Student: The target is a BetR domain protein from Lactobacillales.

Target sequence: MDGRLLKAKIVIKGMKIEEFLTKANEYGKLDRSKYYRVLRGEDEFDRSEILTISKTLDLSDNEMLDIFFKQEVS

Starting antibody Fv, numbered sequentially along each chain: VH: QVQLQESGPGLVKPSQTLSLTCSFSGFSYFSVLASAGWIRQPSGKGLEWLAHIIGYMPTNYNPSLKSRLTISKDTSKNQVSLKITSVTAADTAVYFCARDDMKNFGYDSWGQGTLVTVSS VL: DIQMTQSTSSLSASVGDRVTITCRASQSVGKFLNWYQQKPGKAVKLLIYWASSLASGVPSRFSGSGSGTDYTLTISSLQQEDFATYFCQQTYSNVLTFGQGTKLEIK

Predicted complex (target, then binder):
Amino acid sequence: MDGRLLKAKIVIKGMKIEEFLTKANEYGKLDRSKYYRVLRGEDEFDRSEILTISKTLDLSDNEMLDIFFKQEVS
Amino acid sequence: QVQLQESGPGLVKPSQTLSLTCSFSGFSYFSVLASAGWIRQPSGKGLEWLAHIIGYMPTNYNPSLKSRLTISKDTSKNQVSLKITSVTAADTAVYFCARDDMKNFGYDSWGQGTLVTVSS
Amino acid sequence: DIQMTQSTSSLSASVGDRVTITCRASQSVGKFLNWYQQKPGKAVKLLIYWASSLASGVPSRFSGSGSGTDYTLTISSLQQEDFATYFCQQTYSNVLTFGQGTKLEIK
């Protein structure tokens, strides 16, 4: 998960982080504490949380790939 | 147009391993954010979700069956497979594979299903 | 596991009727609720996703509503081709679950 790119997308949509978290909670499943744990590298988003973020930010398929899936290199 | 096709053994003896393959055509499973899942339906019964696989994320399994299930993918063949070990008559069902394009948030394409019978 | 309950196993209705099928979740699933249609000899078809969004190619007589734990699928004017079994499904958790199904039969 690319936390810098996620934060950049929030800014591009004209939202502050707290506004984003409020909207994401309205759409589905994402709480504040989980968001910050994941950005600190202490946790991972699950499927429902990825879908919630994607819906809240109206992400394209390529944006979803770039943020959530391209970091799975080993 | 996305098409899914299940392939399975038809008949399996108790205690053996059931192996199923789902082939995708008309759309690459791995070129877009998609999940593939396996669902089964015993005759006259409802749908039971078994497992799904999403891109590079950890796989998820139905916890009642988890110790017996393995889902895997073969990107070069555009295929997803399911294995069920130690089968019994309770595993007799029609087995479906399905695709979830993340944009739709649901299984938007299903195969026709393949019947697997577990019998001595 | 989140259990999905469709309390009605079968319904009888006539062409032109308004039909409502219900689904209850054992805990809140928010908008992570889908509806599927199954006909004998046909592939299962996604009707409704995200609780109320109509899937591509699905007739507008189908609609979904609800949130939290109580959800409905409505067919505003039943057609002959709507004769099928309908399943709800939650996708809130990593363990996906279906309701038991509601079979819609012609009177």

Tutor: All the structures and binding effects here are predictions, not measurements.

Student: Is the mutant with light-chain Y92F and S93P expected to keep, gain or lose binding?

Tutor: It is likely to lose binding. In CDR-L3, Y92 rests against target K29 and makes a backbone hydrogen bond to target S48, while S93 has no steady contact. The mutant cannot be placed reliably on the target. Proline may distort the loop, but its effect cannot be separated from the loss of the tyrosine hydroxyl.

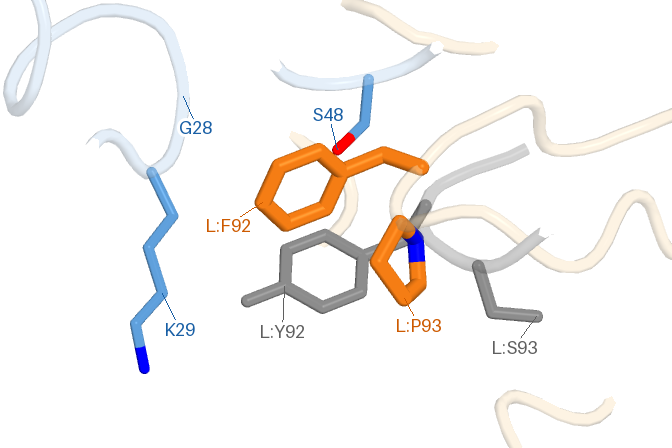
Light-chain Y92F and S93P near target G28, K29 and S48, with old side chains gray, new ones orange and target residues blue. In every panel, a dashed line is a polar contact in that particular model; the text goes by what most predictions agree on, which may be fewer bonds.

Student: Does heavy-chain A34G represent an improvement?

Tutor: No, a predicted regression. This CDR-H1 alanine has no steady target contact, and the mutant's binding mode is uncertain, so contacts don't explain the result. Glycine may loosen the loop.

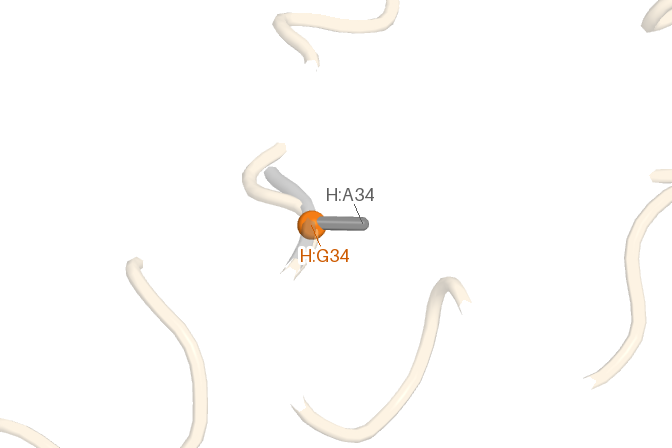
Heavy-chain A34G, with no target residue near enough to draw.

Student: Tell me whether heavy-chain L33V affects binding.

Tutor: It seems to: predicted binding weakens sharply. This CDR-H1 leucine sits against target M64 and F69, and with valine no convincing complex emerges. The shorter, branched side chain probably cannot reach that hydrophobic patch as well.

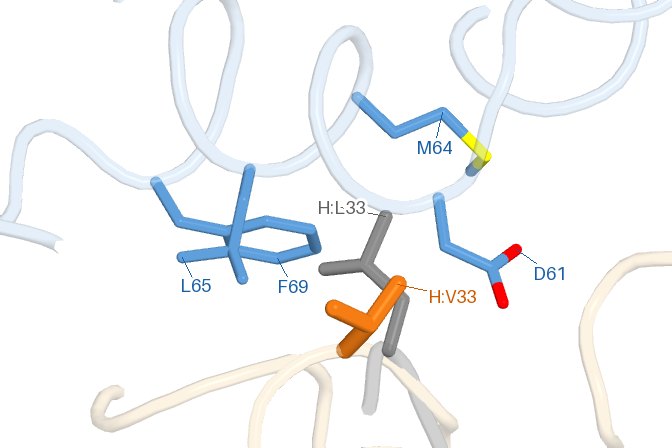
Heavy-chain L33V beside target D61, M64, L65 and F69.

Student: Suppose I introduce heavy-chain V32P and M102T. What happens to binding?

Tutor: Predicted binding increases, and this mutant replaces the start as the baseline. In CDR-H1, V32 touches only target D61, whereas proline also reaches M64 and L65. In CDR-H3, threonine keeps methionine's contact with target L51. Heavy-chain L33 gains target I50 and L51, and heavy-chain Y56 gains target L65. Broader hydrophobic packing plausibly helps, though neither change can be credited alone.

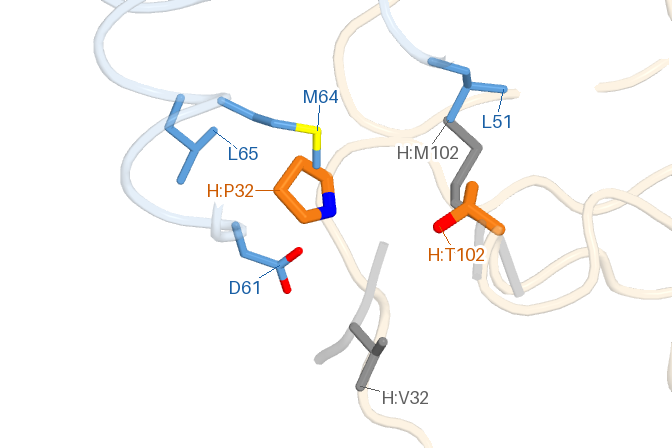
Heavy-chain V32P and M102T near target L51, D61, M64 and L65, with the old binder laid onto the new pose.

Student: If the binder carried heavy-chain Y56I, would binding get stronger?

Tutor: No, it is predicted to weaken greatly. The CDR-H2 tyrosine spans target L65 and F69, but isoleucine keeps only F69. Nearby, heavy-chain L33 trades target I50 and L51 for D61 and L65. The broad ring seems to cover this surface better.

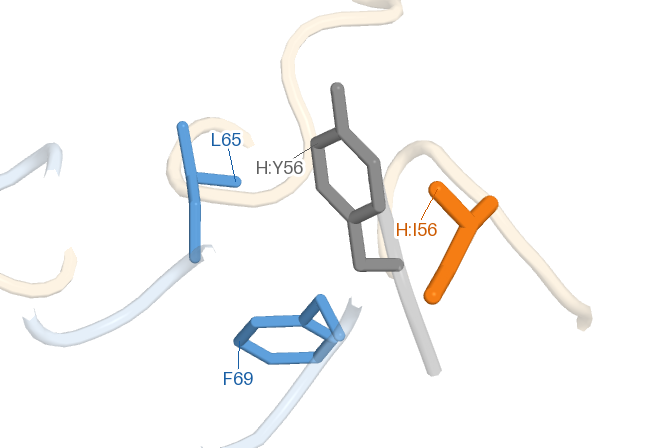
Heavy-chain Y56I beside target L65 and F69.

Student: Should I expect light-chain K31Q to keep, gain or lose binding?

Tutor: It is expected to gain binding, and the change joins the baseline. This CDR-L1 lysine only grazes target E26 and Y27, and glutamine just brushes Y27. Such faint contacts don't explain the improvement.

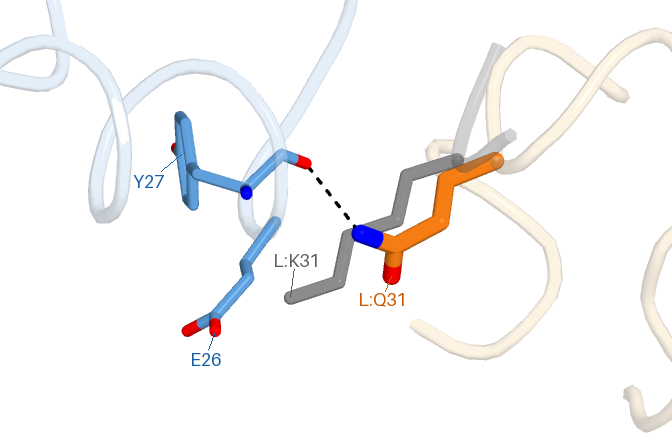
Light-chain K31Q near target E26 and Y27.

Student: Is heavy-chain Y56L an improvement?

Tutor: No, modelled binding is worse. Like isoleucine, leucine holds on to target F69 but gives up L65. That suggests hydrophobicity alone is insufficient here, and that the tyrosine's reach or flat shape matters.

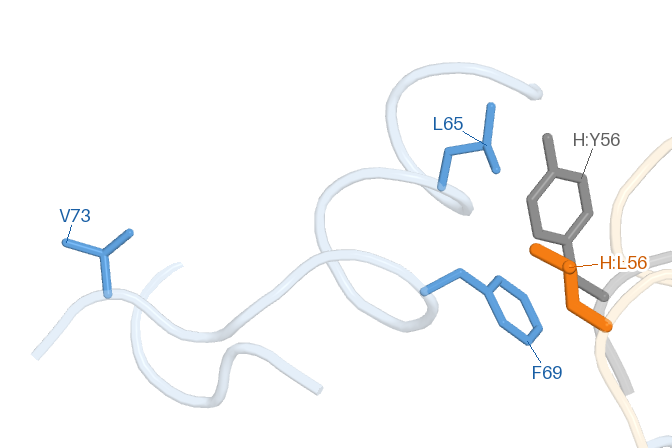
Heavy-chain Y56L with target L65, F69 and V73.

Student: Does heavy-chain S35E affect how the binder binds?

Tutor: It appears to: computed binding is much weaker. The CDR-H1 serine scarcely meets target R47, while glutamate forms a salt bridge with it. R47 also loses its backbone hydrogen bond with heavy-chain L33 and gains one with light-chain T91. Since heavy-chain D100 already pairs with this arginine, a second acid may crowd the site or be costly to bury.

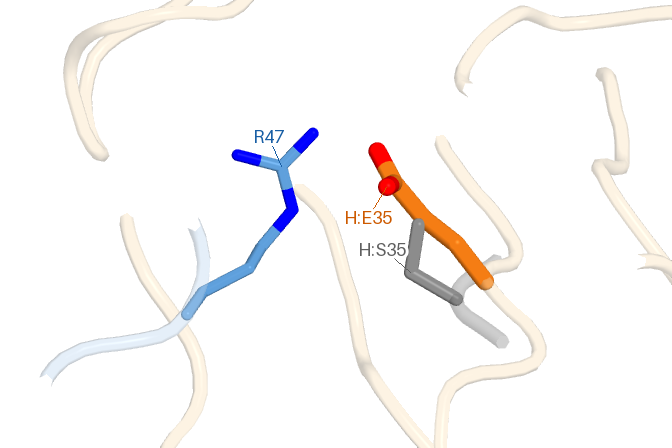
Heavy-chain S35E beside target R47.

Student: What happens if I introduce light-chain F32K?

Tutor: Predicted binding falls steeply. The CDR-L1 phenylalanine lies against target G28, K29 and S48, and the mutant has no dependable placement. Lysine removes a flat packing surface and may also be repelled by target K29.

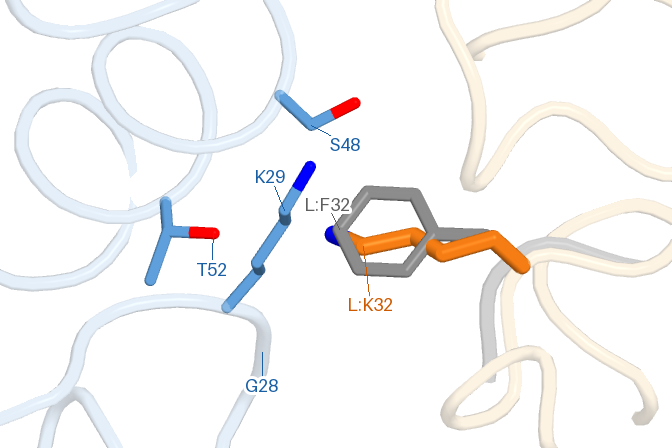
Light-chain F32K laid onto the earlier design's pose, near target G28, K29, S48 and T52.

Student: With heavy-chain S31G and I54Y, would binding get stronger?

Tutor: No, it is expected to weaken. Glycine loses the serine's faint contacts with target D61 and M64, while tyrosine in CDR-H2 leans on target R47 as isoleucine does. Heavy-chain P32 comes away from target D61, M64 and F69, which may outweigh new contacts made by heavy-chain L33 and K103. Either change could be responsible.

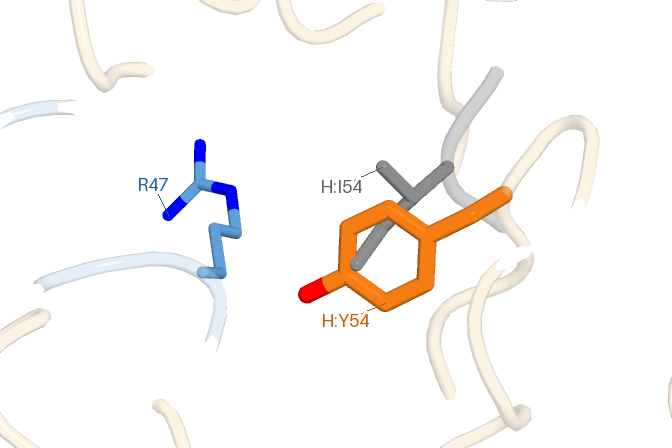
Heavy-chain I54Y beside target R47.

Student: Is heavy-chain D100Q with light-chain T91V likely to keep, gain or lose binding?

Tutor: The prediction is a large loss. In the baseline, D100 in CDR-H3 forms a salt bridge with target R47, and T91 in CDR-L3 makes a backbone hydrogen bond to target S48. The mutant settles into no trustworthy arrangement. Removing the arginine's charged partner is a plausible cause, but valine could also disturb its own loop.

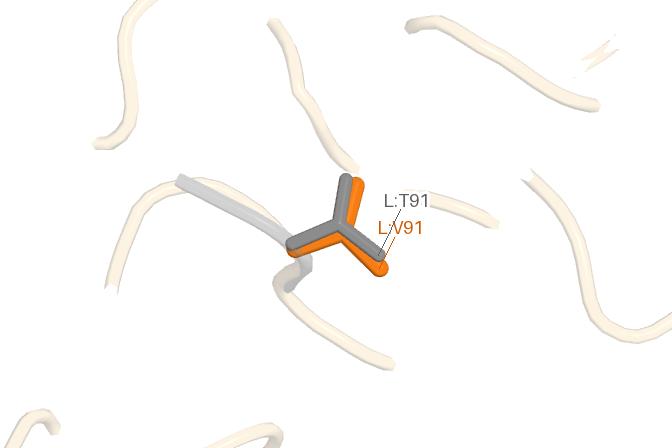
Light-chain T91V laid onto the earlier design's pose, with no target residue close enough to draw.

Student: Do heavy-chain L33G and F105P represent an improvement?

Tutor: No, a computed regression. L33 nestles among target I50, L51, M64 and F69, with a backbone hydrogen bond to R47, whereas glycine makes only glancing contacts. In CDR-H3, F105 covers target L51 and K55, and proline retains just L51. Despite new contacts elsewhere, removing two large hydrophobic side chains probably leaves the interface underfilled.

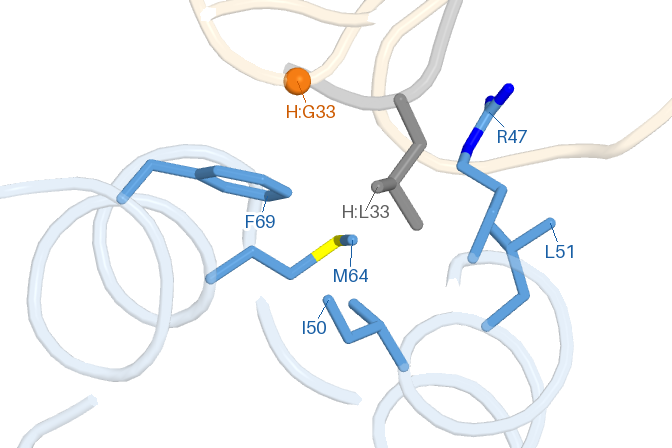
Heavy-chain L33G with target R47, I50, L51, M64 and F69.

Student: Tell me whether heavy-chain Y56I with light-chain F32I affects binding.

Tutor: It seems to: modelled binding drops a long way. Heavy-chain position 56 again loses target L65, and light-chain position 32 keeps target G28 and K29 but loses S48. Heavy-chain P32 sheds contacts too. Y56I is very damaging alone, so the share due to F32I is unclear.

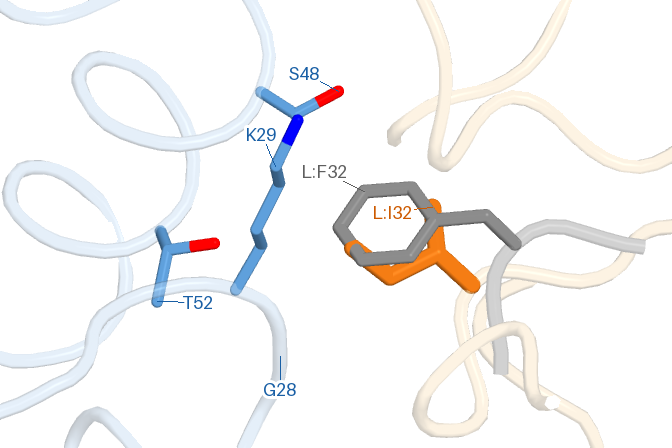
Light-chain F32I near target G28, K29, S48 and T52.

Student: Say I combine heavy-chain I54Y with light-chain Q31K. What happens?

Tutor: Predicted binding decreases greatly. Tyrosine adds a hydrogen bond to target R47, but heavy-chain L33 loses its backbone bond to R47 and its contact with I50, and heavy-chain M57 leaves target D46. The bulkier ring may displace its neighbors. Lysine, like glutamine, only skims target Y27, yet it undoes a favorable change, so both may contribute.

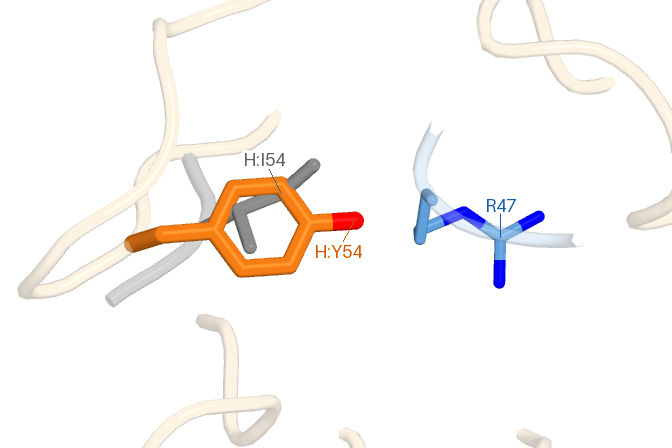
Heavy-chain I54Y next to target R47.

Student: If the binder carried heavy-chain D100E and light-chain F32I, would it bind more strongly?

Tutor: No, it is predicted to bind more weakly. Glutamate preserves the salt bridge with target R47, but isoleucine exchanges the ring's packing for slight contact with target Y27 and G28. The binder shifts, and heavy-chain P32 loses target D61, M64 and F69. The longer acid, the missing ring or both could cause this.

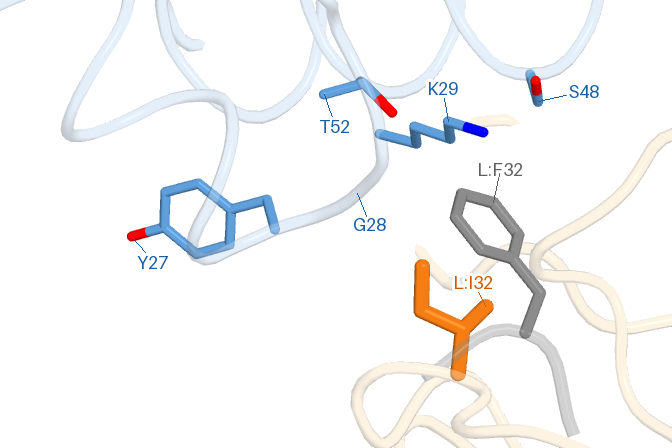
Light-chain F32I with target Y27, G28, K29, S48 and T52.

Student: Is heavy-chain T102G expected to keep, gain or lose binding?

Tutor: It is expected to gain binding, and it becomes the baseline. Threonine sits against target L51, which glycine hardly reaches, but neighboring heavy-chain K103 gains a backbone hydrogen bond to target K55. Glycine may let CDR-H3 adopt a shape worth more than the lost contact.

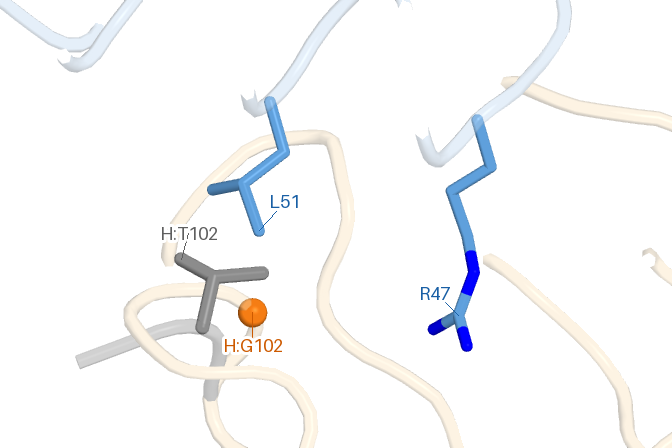
Heavy-chain T102G near target R47 and L51.

Student: Does heavy-chain K103E improve binding?

Tutor: No, predicted binding is about the same, so the baseline keeps lysine. A salt bridge with target D61 gives way to two nearby negative charges, and light-chain W50 loses target G28, but the backbone hydrogen bond to target K55 survives. The backbone may matter more here than the charge.

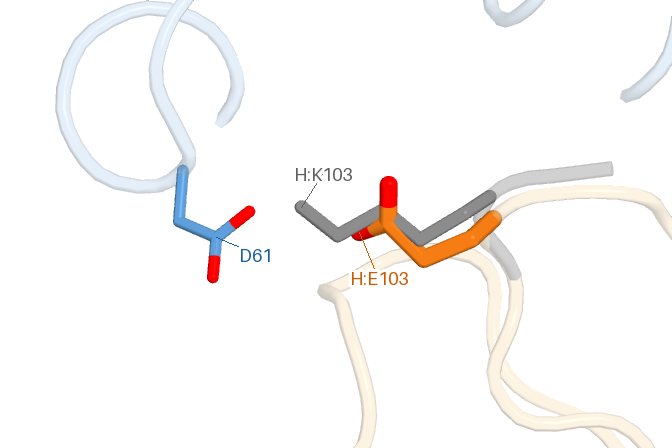
Heavy-chain K103E beside target D61.

Student: Which design comes out best overall?

Tutor: The one carrying heavy-chain V32P and M102G, reached through threonine, plus light-chain K31Q. It is predicted to bind far better than the start, with a confidently modelled interface.

Its sequence: VH: QVQLQESGPGLVKPSQTLSLTCSFSGFSYFSPLASAGWIRQPSGKGLEWLAHIIGYMPTNYNPSLKSRLTISKDTSKNQVSLKITSVTAADTAVYFCARDDGKNFGYDSWGQGTLVTVSS VL: DIQMTQSTSSLSASVGDRVTITCRASQSVGQFLNWYQQKPGKAVKLLIYWASSLASGVPSRFSGSGSGTDYTLTISSLQQEDFATYFCQQTYSNVLTFGQGTKLEIK

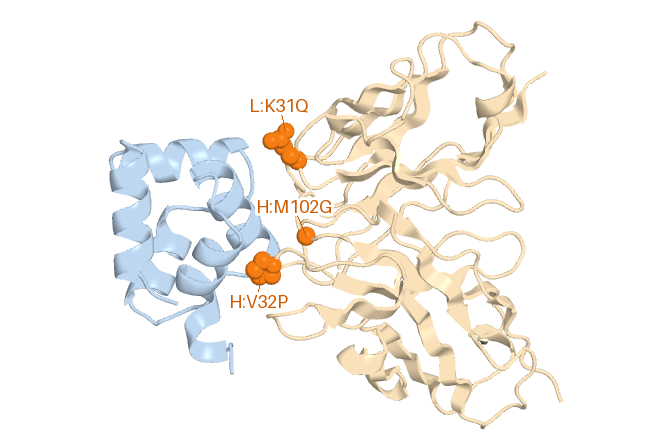
The final complex, with the target pale blue, the binder pale orange and side chains that differ from the start as orange spheres.

Student: What does this target want from a binder?

Tutor: The predictions favor hydrophobic coverage of the target's helical residues I50, L51, M64, L65 and F69, supplied by heavy-chain P32, L33, Y56, M57 and F105. Leucine at 33 and tyrosine at 56 have the clearest support. Around target R47, they favor one acid, heavy-chain D100, with I54 packing alongside and a small residue at heavy-chain 35. Glycine suits heavy-chain 102, beside the hydrogen bonds from K103 and N104 to target K55.

On the light chain, they favor glutamine at 31 and an aromatic ring at 32 against target G28 and K29. Light-chain W50 adds packing, while T91 and Y92 make backbone hydrogen bonds to target S48.

The predictions argue against shrinking the main hydrophobic side chains, glycine at heavy-chain 34, lysine at light-chain 32, and extra bulk or charge around target R47, where a new bond can come at the expense of existing contacts.